Mutating a minibinder against a DUF507 domain-containing protein

The target is a DUF507 domain-containing protein from the Parcubacteria group.

Target sequence: MNSERTSLFLMANLASEVSRVLDSRNAGDKKFEVESLERANRIIDDVGRLPDMQSRKREIETLSRAIREPDISAEYLRSYFDSFVNRLLA

Starting binder: MSEKERQLEEIFKLVRAAKKDVEKKGKEGAPVEDSVDMELLAFAFERRLALFMSEEEAGEFVDDVSEEVEGKTLKEALEIIEERLEELEN

Predicted structure:
Amino acid sequence: MNSERTSLFLMANLASEVSRVLDSRNAGDKKFEVESLERANRIIDDVGRLPDMQSRKREIETLSRAIREPDISAEYLRSYFDSFVNRLLA
Amino acid sequence: MSEKERQLEEIFKLVRAAKKDVEKKGKEGAPVEDSVDMELLAFAFERRLALFMSEEEAGEFVDDVSEEVEGKTLKEALEIIEERLEELEN
């Protein structure tokens, strides 16, 4: 199994959880936001263990910090994740 | 429309959104090195560039621009980024 395909699947799952984080923030639902963040962080940990992510640890740390930033623009995160979803569907 | 044109269009949209966001947050004069937003945007640019150039070329472009914006404010950095993307487009 191609390591790139595995990381693309994990990044797509992460994008889904991050969407839930952003939606929960917009709705003011802090309990659901925290739960979604916890799931997102576990996926980030899994991504960070992948062989093809070992040279991109700064990217993974930046992503982890960004999803926890309360005023991060949804557009930045959406655009970042769209690049992975496009490759998975290709 | 070519993949290069499609991705550069998305990157330019993101730069314009970032300029508005920085202005709205009053952070035009903030240093680029402290911004998780700018770190995320750099990785988003790199991933999108890699859809139409090699990963090595994408990384070199982002590395070169990152060196150029060292010590700059967010406003200055976004203007430099926009100029380099315009040069890449042509």

Every structure and binding outcome described here is a computational prediction, not a measurement.

The first step pairs L41I with F43H, and the variant is predicted to be a worse binder than the starting design, our initial incumbent. The binder's Ile41 rests against the target's Tyr76, as leucine did. Its Phe43 lay across the target's Arg58, Glu59, Thr62 and Tyr80, whereas the smaller, more polar histidine misses Arg58. The salt bridge from binder Glu46 to target Arg56 also goes. Poorer coverage may be the cause, though the two mutations cannot be judged separately.

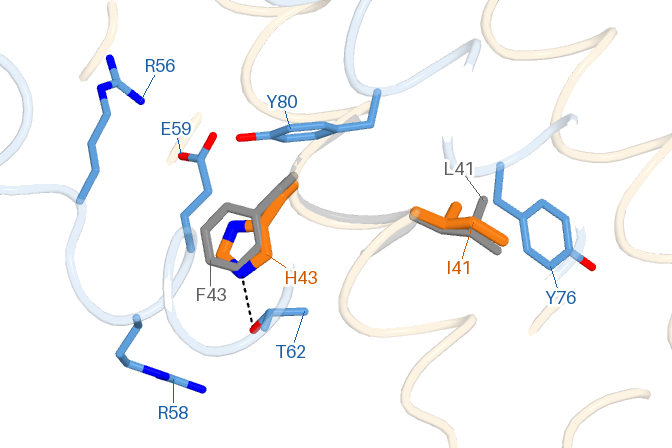
F43H and L41I near the target's Arg58, Tyr76 and Tyr80, with old side chains in gray, new ones in orange and target residues in blue. Throughout, dashed lines are the polar contacts of just the one model drawn; the text follows the consensus of the predictions, so the two can differ.

After F43M and R47W, the binder likely binds far more loosely. Methionine reaches the target's Leu63 but gives up Arg58. The binder's Arg47 formed a salt bridge with target Glu59, while sitting near the like charges of Arg56 and Arg87. Tryptophan trades that bridge for a hydrogen bond and touches Arg56, Tyr80 and Phe84. Binder Val36 loses target Arg65, and the Glu46 salt bridge breaks.

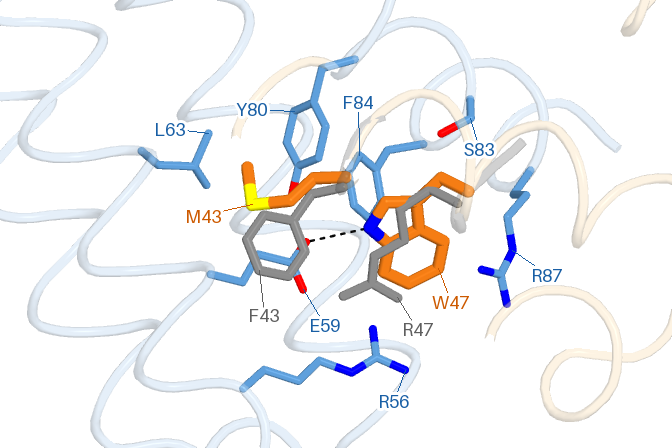
R47W and F43M with the target's Arg56, Glu59, Leu63, Tyr80 and Phe84.

Consider R47W alone, which tends to worsen predicted binding. The ring spreads over the target's Arg56, Glu59, Ser83, Phe84 and Arg87, but there are losses elsewhere: binder Leu14 leaves Tyr76, Glu46 loses its salt bridge, and Arg48 lets go of the Ser79 backbone. These may outweigh the gains. The setback is smaller than in the previous step, suggesting that F43M added harm there.

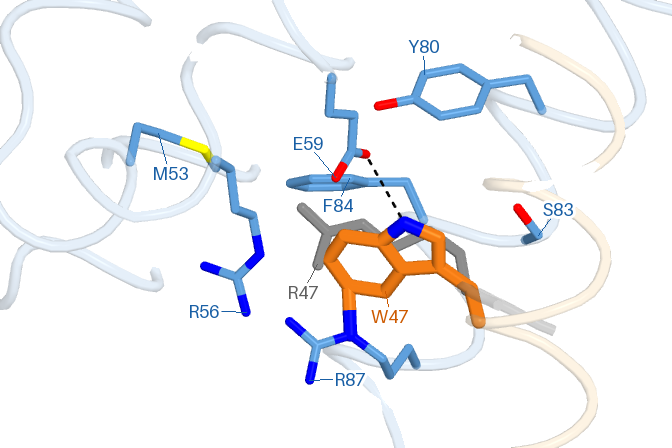
R47W among the target's Arg56, Glu59, Ser83, Phe84 and Arg87.

All told, the variant with R47Q and R48D is expected to bind the target more weakly. Locally the chemistry looks attractive: glutamine hydrogen-bonds to the target's Arg56 and Glu59, and aspartate exchanges arginine's bonds to Ser79 for one to Ser83 and a salt bridge with Arg87. However, the binder's Asp21, Lys25 and Glu39 lose their hydrogen bonds to Tyr76, Asp71 and Thr62, respectively. Matching charges in one spot may cost the fit in others.

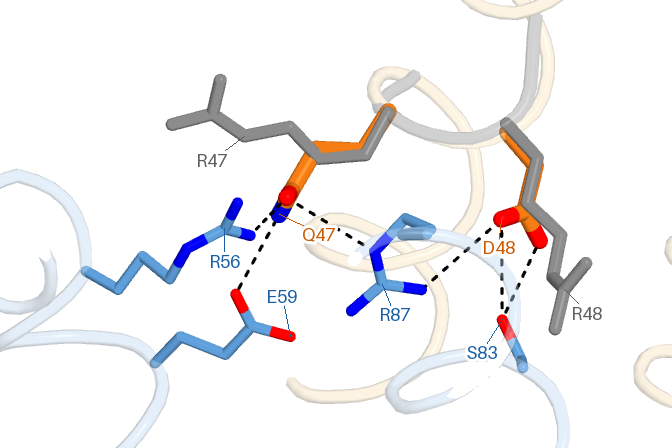
R47Q and R48D near the target's Arg56, Glu59, Ser83 and Arg87, with the old binder laid onto the new pose.

Checked in silico, R47W with R48K looks like an upgrade. The binder's Trp47 covers the target's Arg56, Ser83, Phe84 and Arg87, hydrogen-bonds to Glu59 and adds a backbone hydrogen bond with Arg87. Lys48 simply leans on Ser79 in this model, and the Glu46 salt bridge is again absent. Since R47W alone fared worse, lysine makes the difference in this setting, perhaps because its slimmer tip lets the neighboring ring settle. Both mutations enter the incumbent.

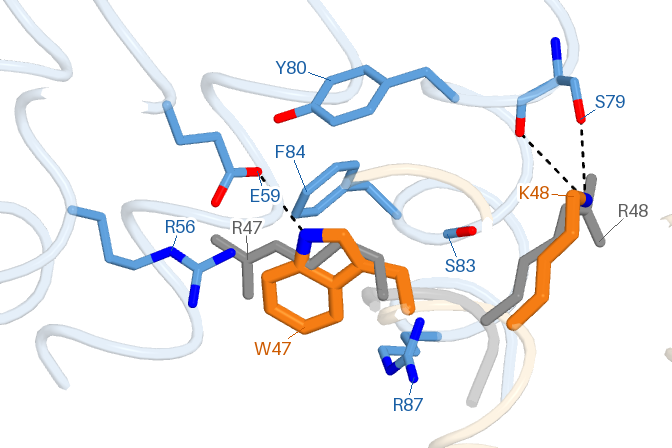
R47W and R48K beside the target's Glu59, Ser79, Phe84 and Arg87.

In the next prediction, G59R appears to boost binding, and it is carried forward. The binder's Gly59, in its third helix, had no steady contact with the target, and arginine only brings a positive charge near the target's Arg56. The contacts do not explain the gain. Glycine is a poor helix former, so replacing it may steady the binder.

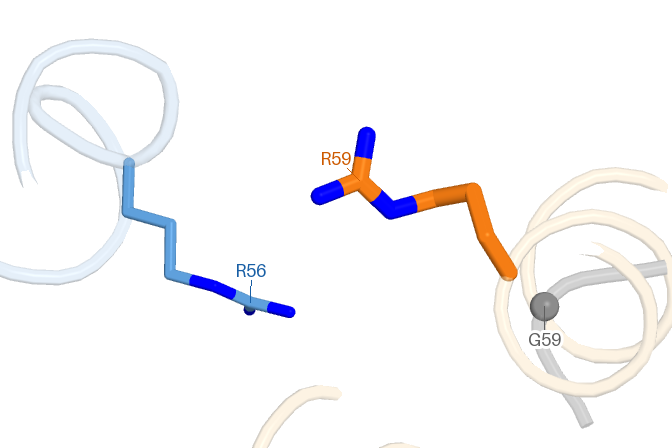
G59R and the target's Arg56.

With L14M and K25E, both in the first helix, the variant is modelled as a much worse binder than the incumbent. Methionine keeps leucine's contact with the target's Ser79, but glutamate cannot donate the hydrogen bond that lysine gave to the backbone of target Asp71, and its charge may be unwelcome there. Binder Ala18 and Asp21 also stop nestling against Tyr76, hinting that the helix has loosened its hold.

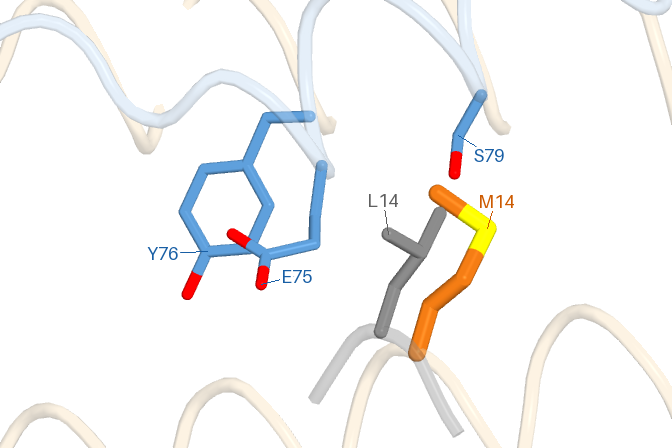
L14M near the target's Glu75, Tyr76 and Ser79.

After L14A and F43L, the binder likely binds far more loosely. In the incumbent, Leu14 meets the target's Ser79, and Phe43 meets Glu59, Thr62 and Tyr80. The variant cannot be placed on the target reliably, so its contacts are unknown. Shrinking hydrophobic side chains on both binding helices may remove too much support.

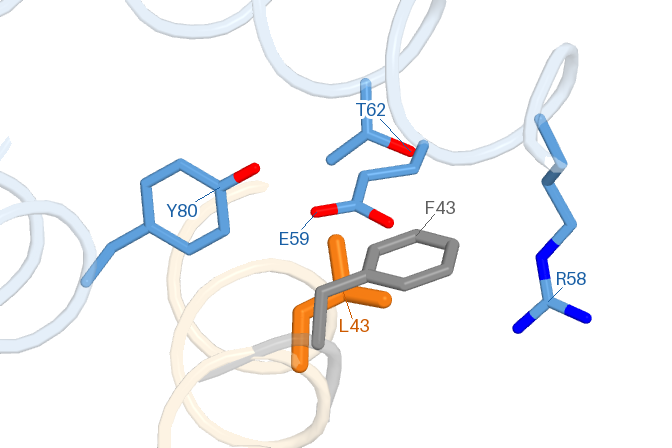
F43L with the target's Arg58, Glu59, Thr62 and Tyr80.

Now consider E33I with L51A, a pair that tends to improve predicted binding and so joins the incumbent. Binder position 33 lies in a loop and makes no lasting target contact with either side chain. Leu51 pressed against the target's Arg87, which alanine only grazes, and binder Ala17 gains a contact with Glu75. Less bulk may let the helices seat better, but the contacts offer no clear explanation, and neither mutation can claim the credit alone.

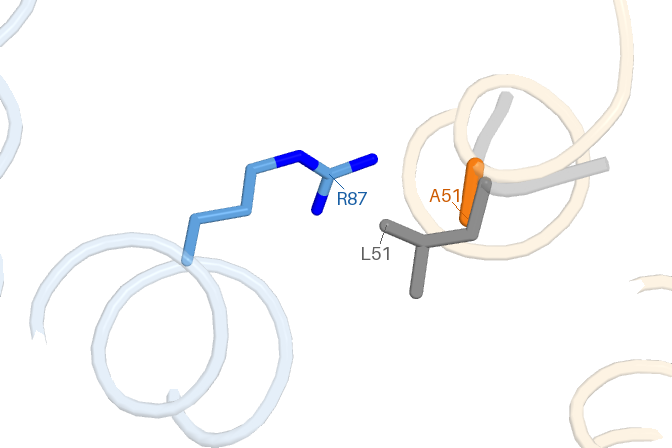
L51A beside the target's Arg87.

Overall, the A44G variant is predicted to bind the target more weakly. The methyl group of binder Ala44 sat against the target's Tyr80, and glycine hardly reaches it. Binder Phe43 loses Tyr80 too, and Ala17 loses Glu75. Even a small side chain can matter, probably both by filling space and by favoring a helix.

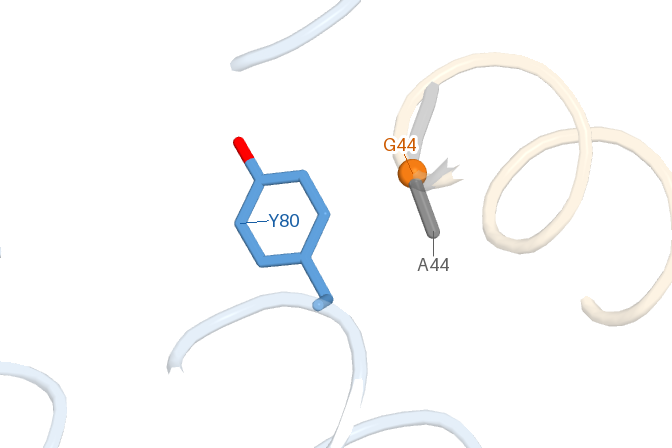
A44G next to the target's Tyr80.

Tested in silico, A17N with L41Y looks like a major downgrade. Asparagine adds a hydrogen bond to the target's Glu75, and tyrosine keeps leucine's contact with Tyr76. Yet binder Ala18 loses Tyr76, and Lys25 loses its bond to the Asp71 backbone. The larger side chains may wedge the first helix away, a cost that a new hydrogen bond would not repay.

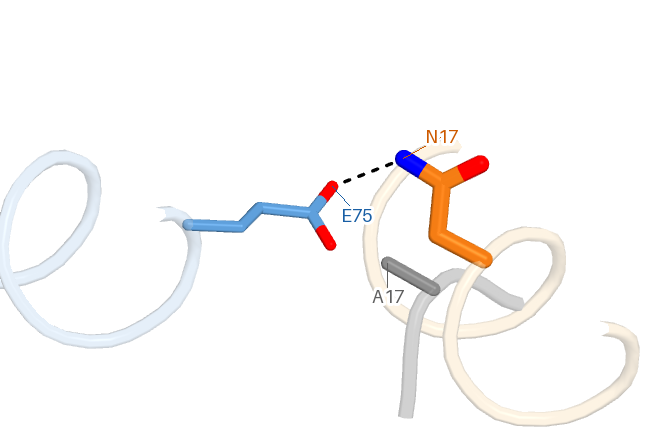
A17N and the target's Glu75.

According to the model, W47F appears to compromise binding severely. Phenylalanine still touches the target's Glu59, Phe84 and Arg87 and picks up Tyr80 and Ser83. But it leaves Arg56, has no ring NH to offer Glu59, and loses the backbone hydrogen bond with Arg87. Binder Ala44 also parts from Tyr80. An aromatic ring alone seems insufficient, and tryptophan's breadth and hydrogen bonding probably both count.

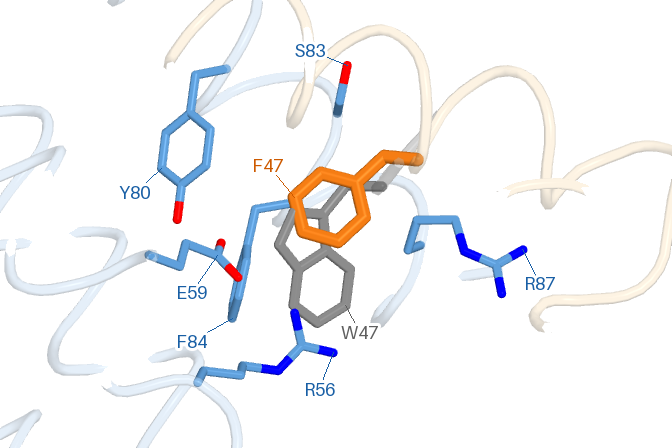
W47F among the target's Arg56, Glu59, Tyr80, Phe84 and Arg87.

The K48Q variant is computed to be a far worse binder than the incumbent. In the incumbent's current model, Lys48 hydrogen-bonds to both the side chain and the backbone of the target's Ser79. The shorter, neutral glutamine abandons Ser79 for Ser83, and binder Trp47 loses its backbone hydrogen bond with Arg87. This supports the idea that binder positions 47 and 48 work together.

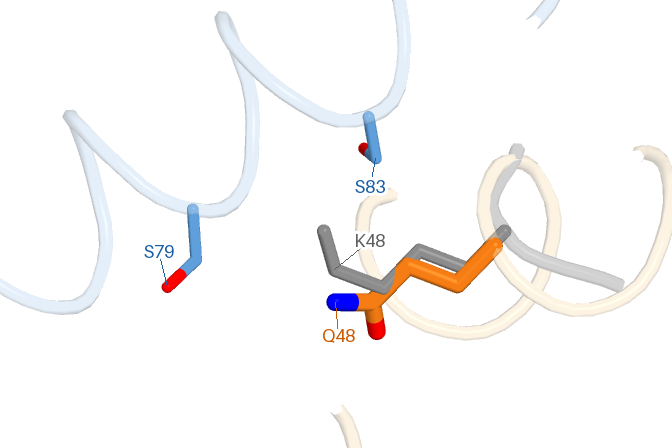
K48Q near the target's Ser79 and Ser83.

After R59L, the binder likely binds about as before, and the incumbent keeps its arginine. Leucine removes the like charge near the target's Arg56 and makes no steady contact of its own. Two very different helix-friendly residues thus serve about equally, which fits the inference that the earlier gain came from replacing glycine.

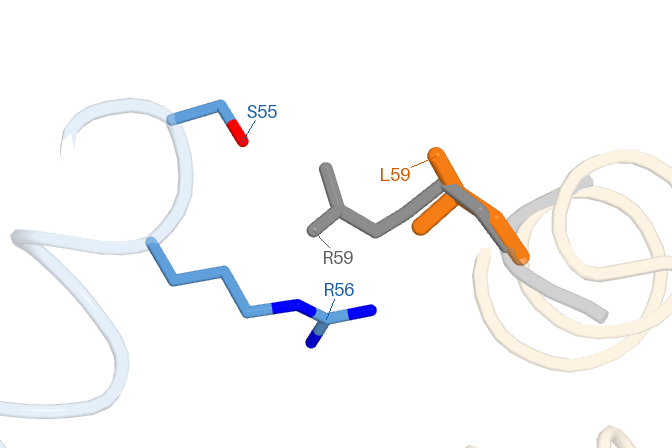
R59L with the target's Ser55 and Arg56.

Consider next L14T with A50L, which tends to worsen predicted binding sharply. Threonine hydrogen-bonds to the target's Ser79 but gives up leucine's contact with Tyr76, while Leu50 merely brushes Arg56 and Arg87. Binder Lys48 loses its bond to the Ser79 side chain, and Glu46 its salt bridge with Arg56. Trading hydrophobic cover for a polar bond may be a poor exchange, although A50L could share the blame.

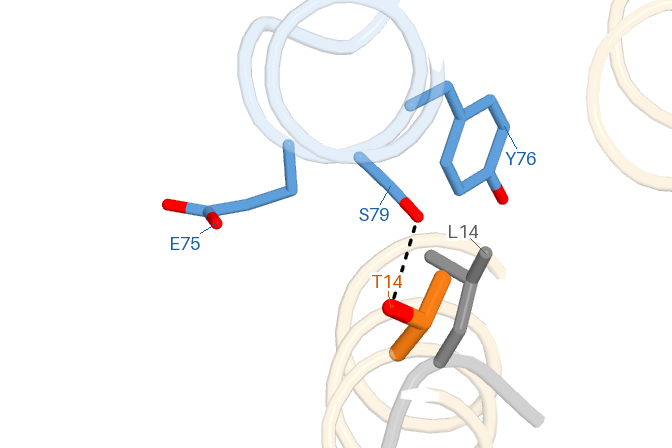
L14T near the target's Glu75, Tyr76 and Ser79.

All told, the variant with F43I and R59K is expected to bind the target much more weakly. Isoleucine retains the target's Glu59, Thr62 and Tyr80 but misses Arg58, and binder Lys59 has no stable target contact. Binder Glu39 loses its hydrogen bond to Thr62, and Trp47 its backbone bond with Arg87. Since binder position 59 tolerated leucine, F43I is the likelier cause, though it is not isolated.

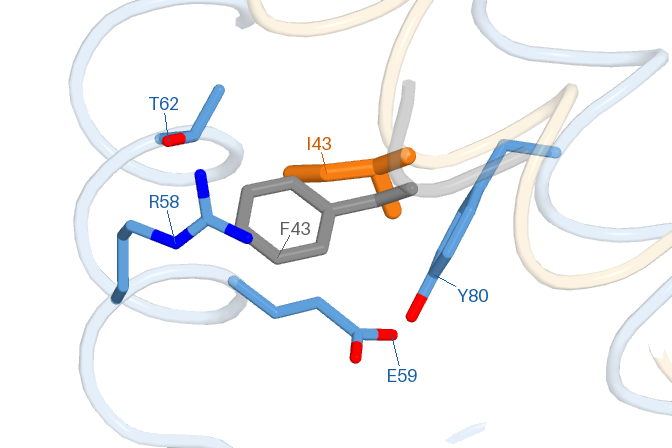
F43I with the target's Arg58, Glu59, Thr62 and Tyr80.

The best design overall carries E33I, R47W, R48K, L51A and G59R. It is predicted to bind far better than the start, with a confidently modelled interface.

Final binder: MSEKERQLEEIFKLVRAAKKDVEKKGKEGAPVIDSVDMELLAFAFEWKLAAFMSEEEAREFVDDVSEEVEGKTLKEALEIIEERLEELEN

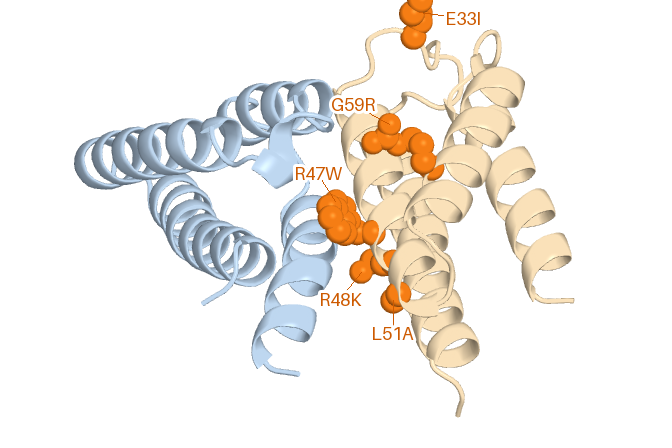
The whole final complex, with the target in pale blue, the binder in pale orange and side chains that differ from the start as orange spheres.

For this target, the predictions favor a close hydrophobic fit around its Tyr76 and Tyr80, supplied by the binder's Leu14, Ala18, Leu40, Leu41, Phe43 and Ala44. Every variant that replaced Leu14, Leu41 or Phe43 fared worse, though always with a second mutation. They also favor binder tryptophan at 47, spanning the target's Arg56, Glu59, Phe84 and Arg87, together with lysine at 48 reaching Ser79. Polar contacts complete the modelled interface: binder Asp21 to target Tyr76, Lys25 to the Asp71 backbone, Glu39 to Thr62 and Arg65, and Glu46 to Arg56.

Away from this core, the predictions prefer a helix-friendly residue at binder position 59, and Ile33 with Ala51 as a pair. They disfavor glycine at 44 or 59, phenylalanine at 47, glutamine at 48, and new polar contacts that come at the expense of the existing fit.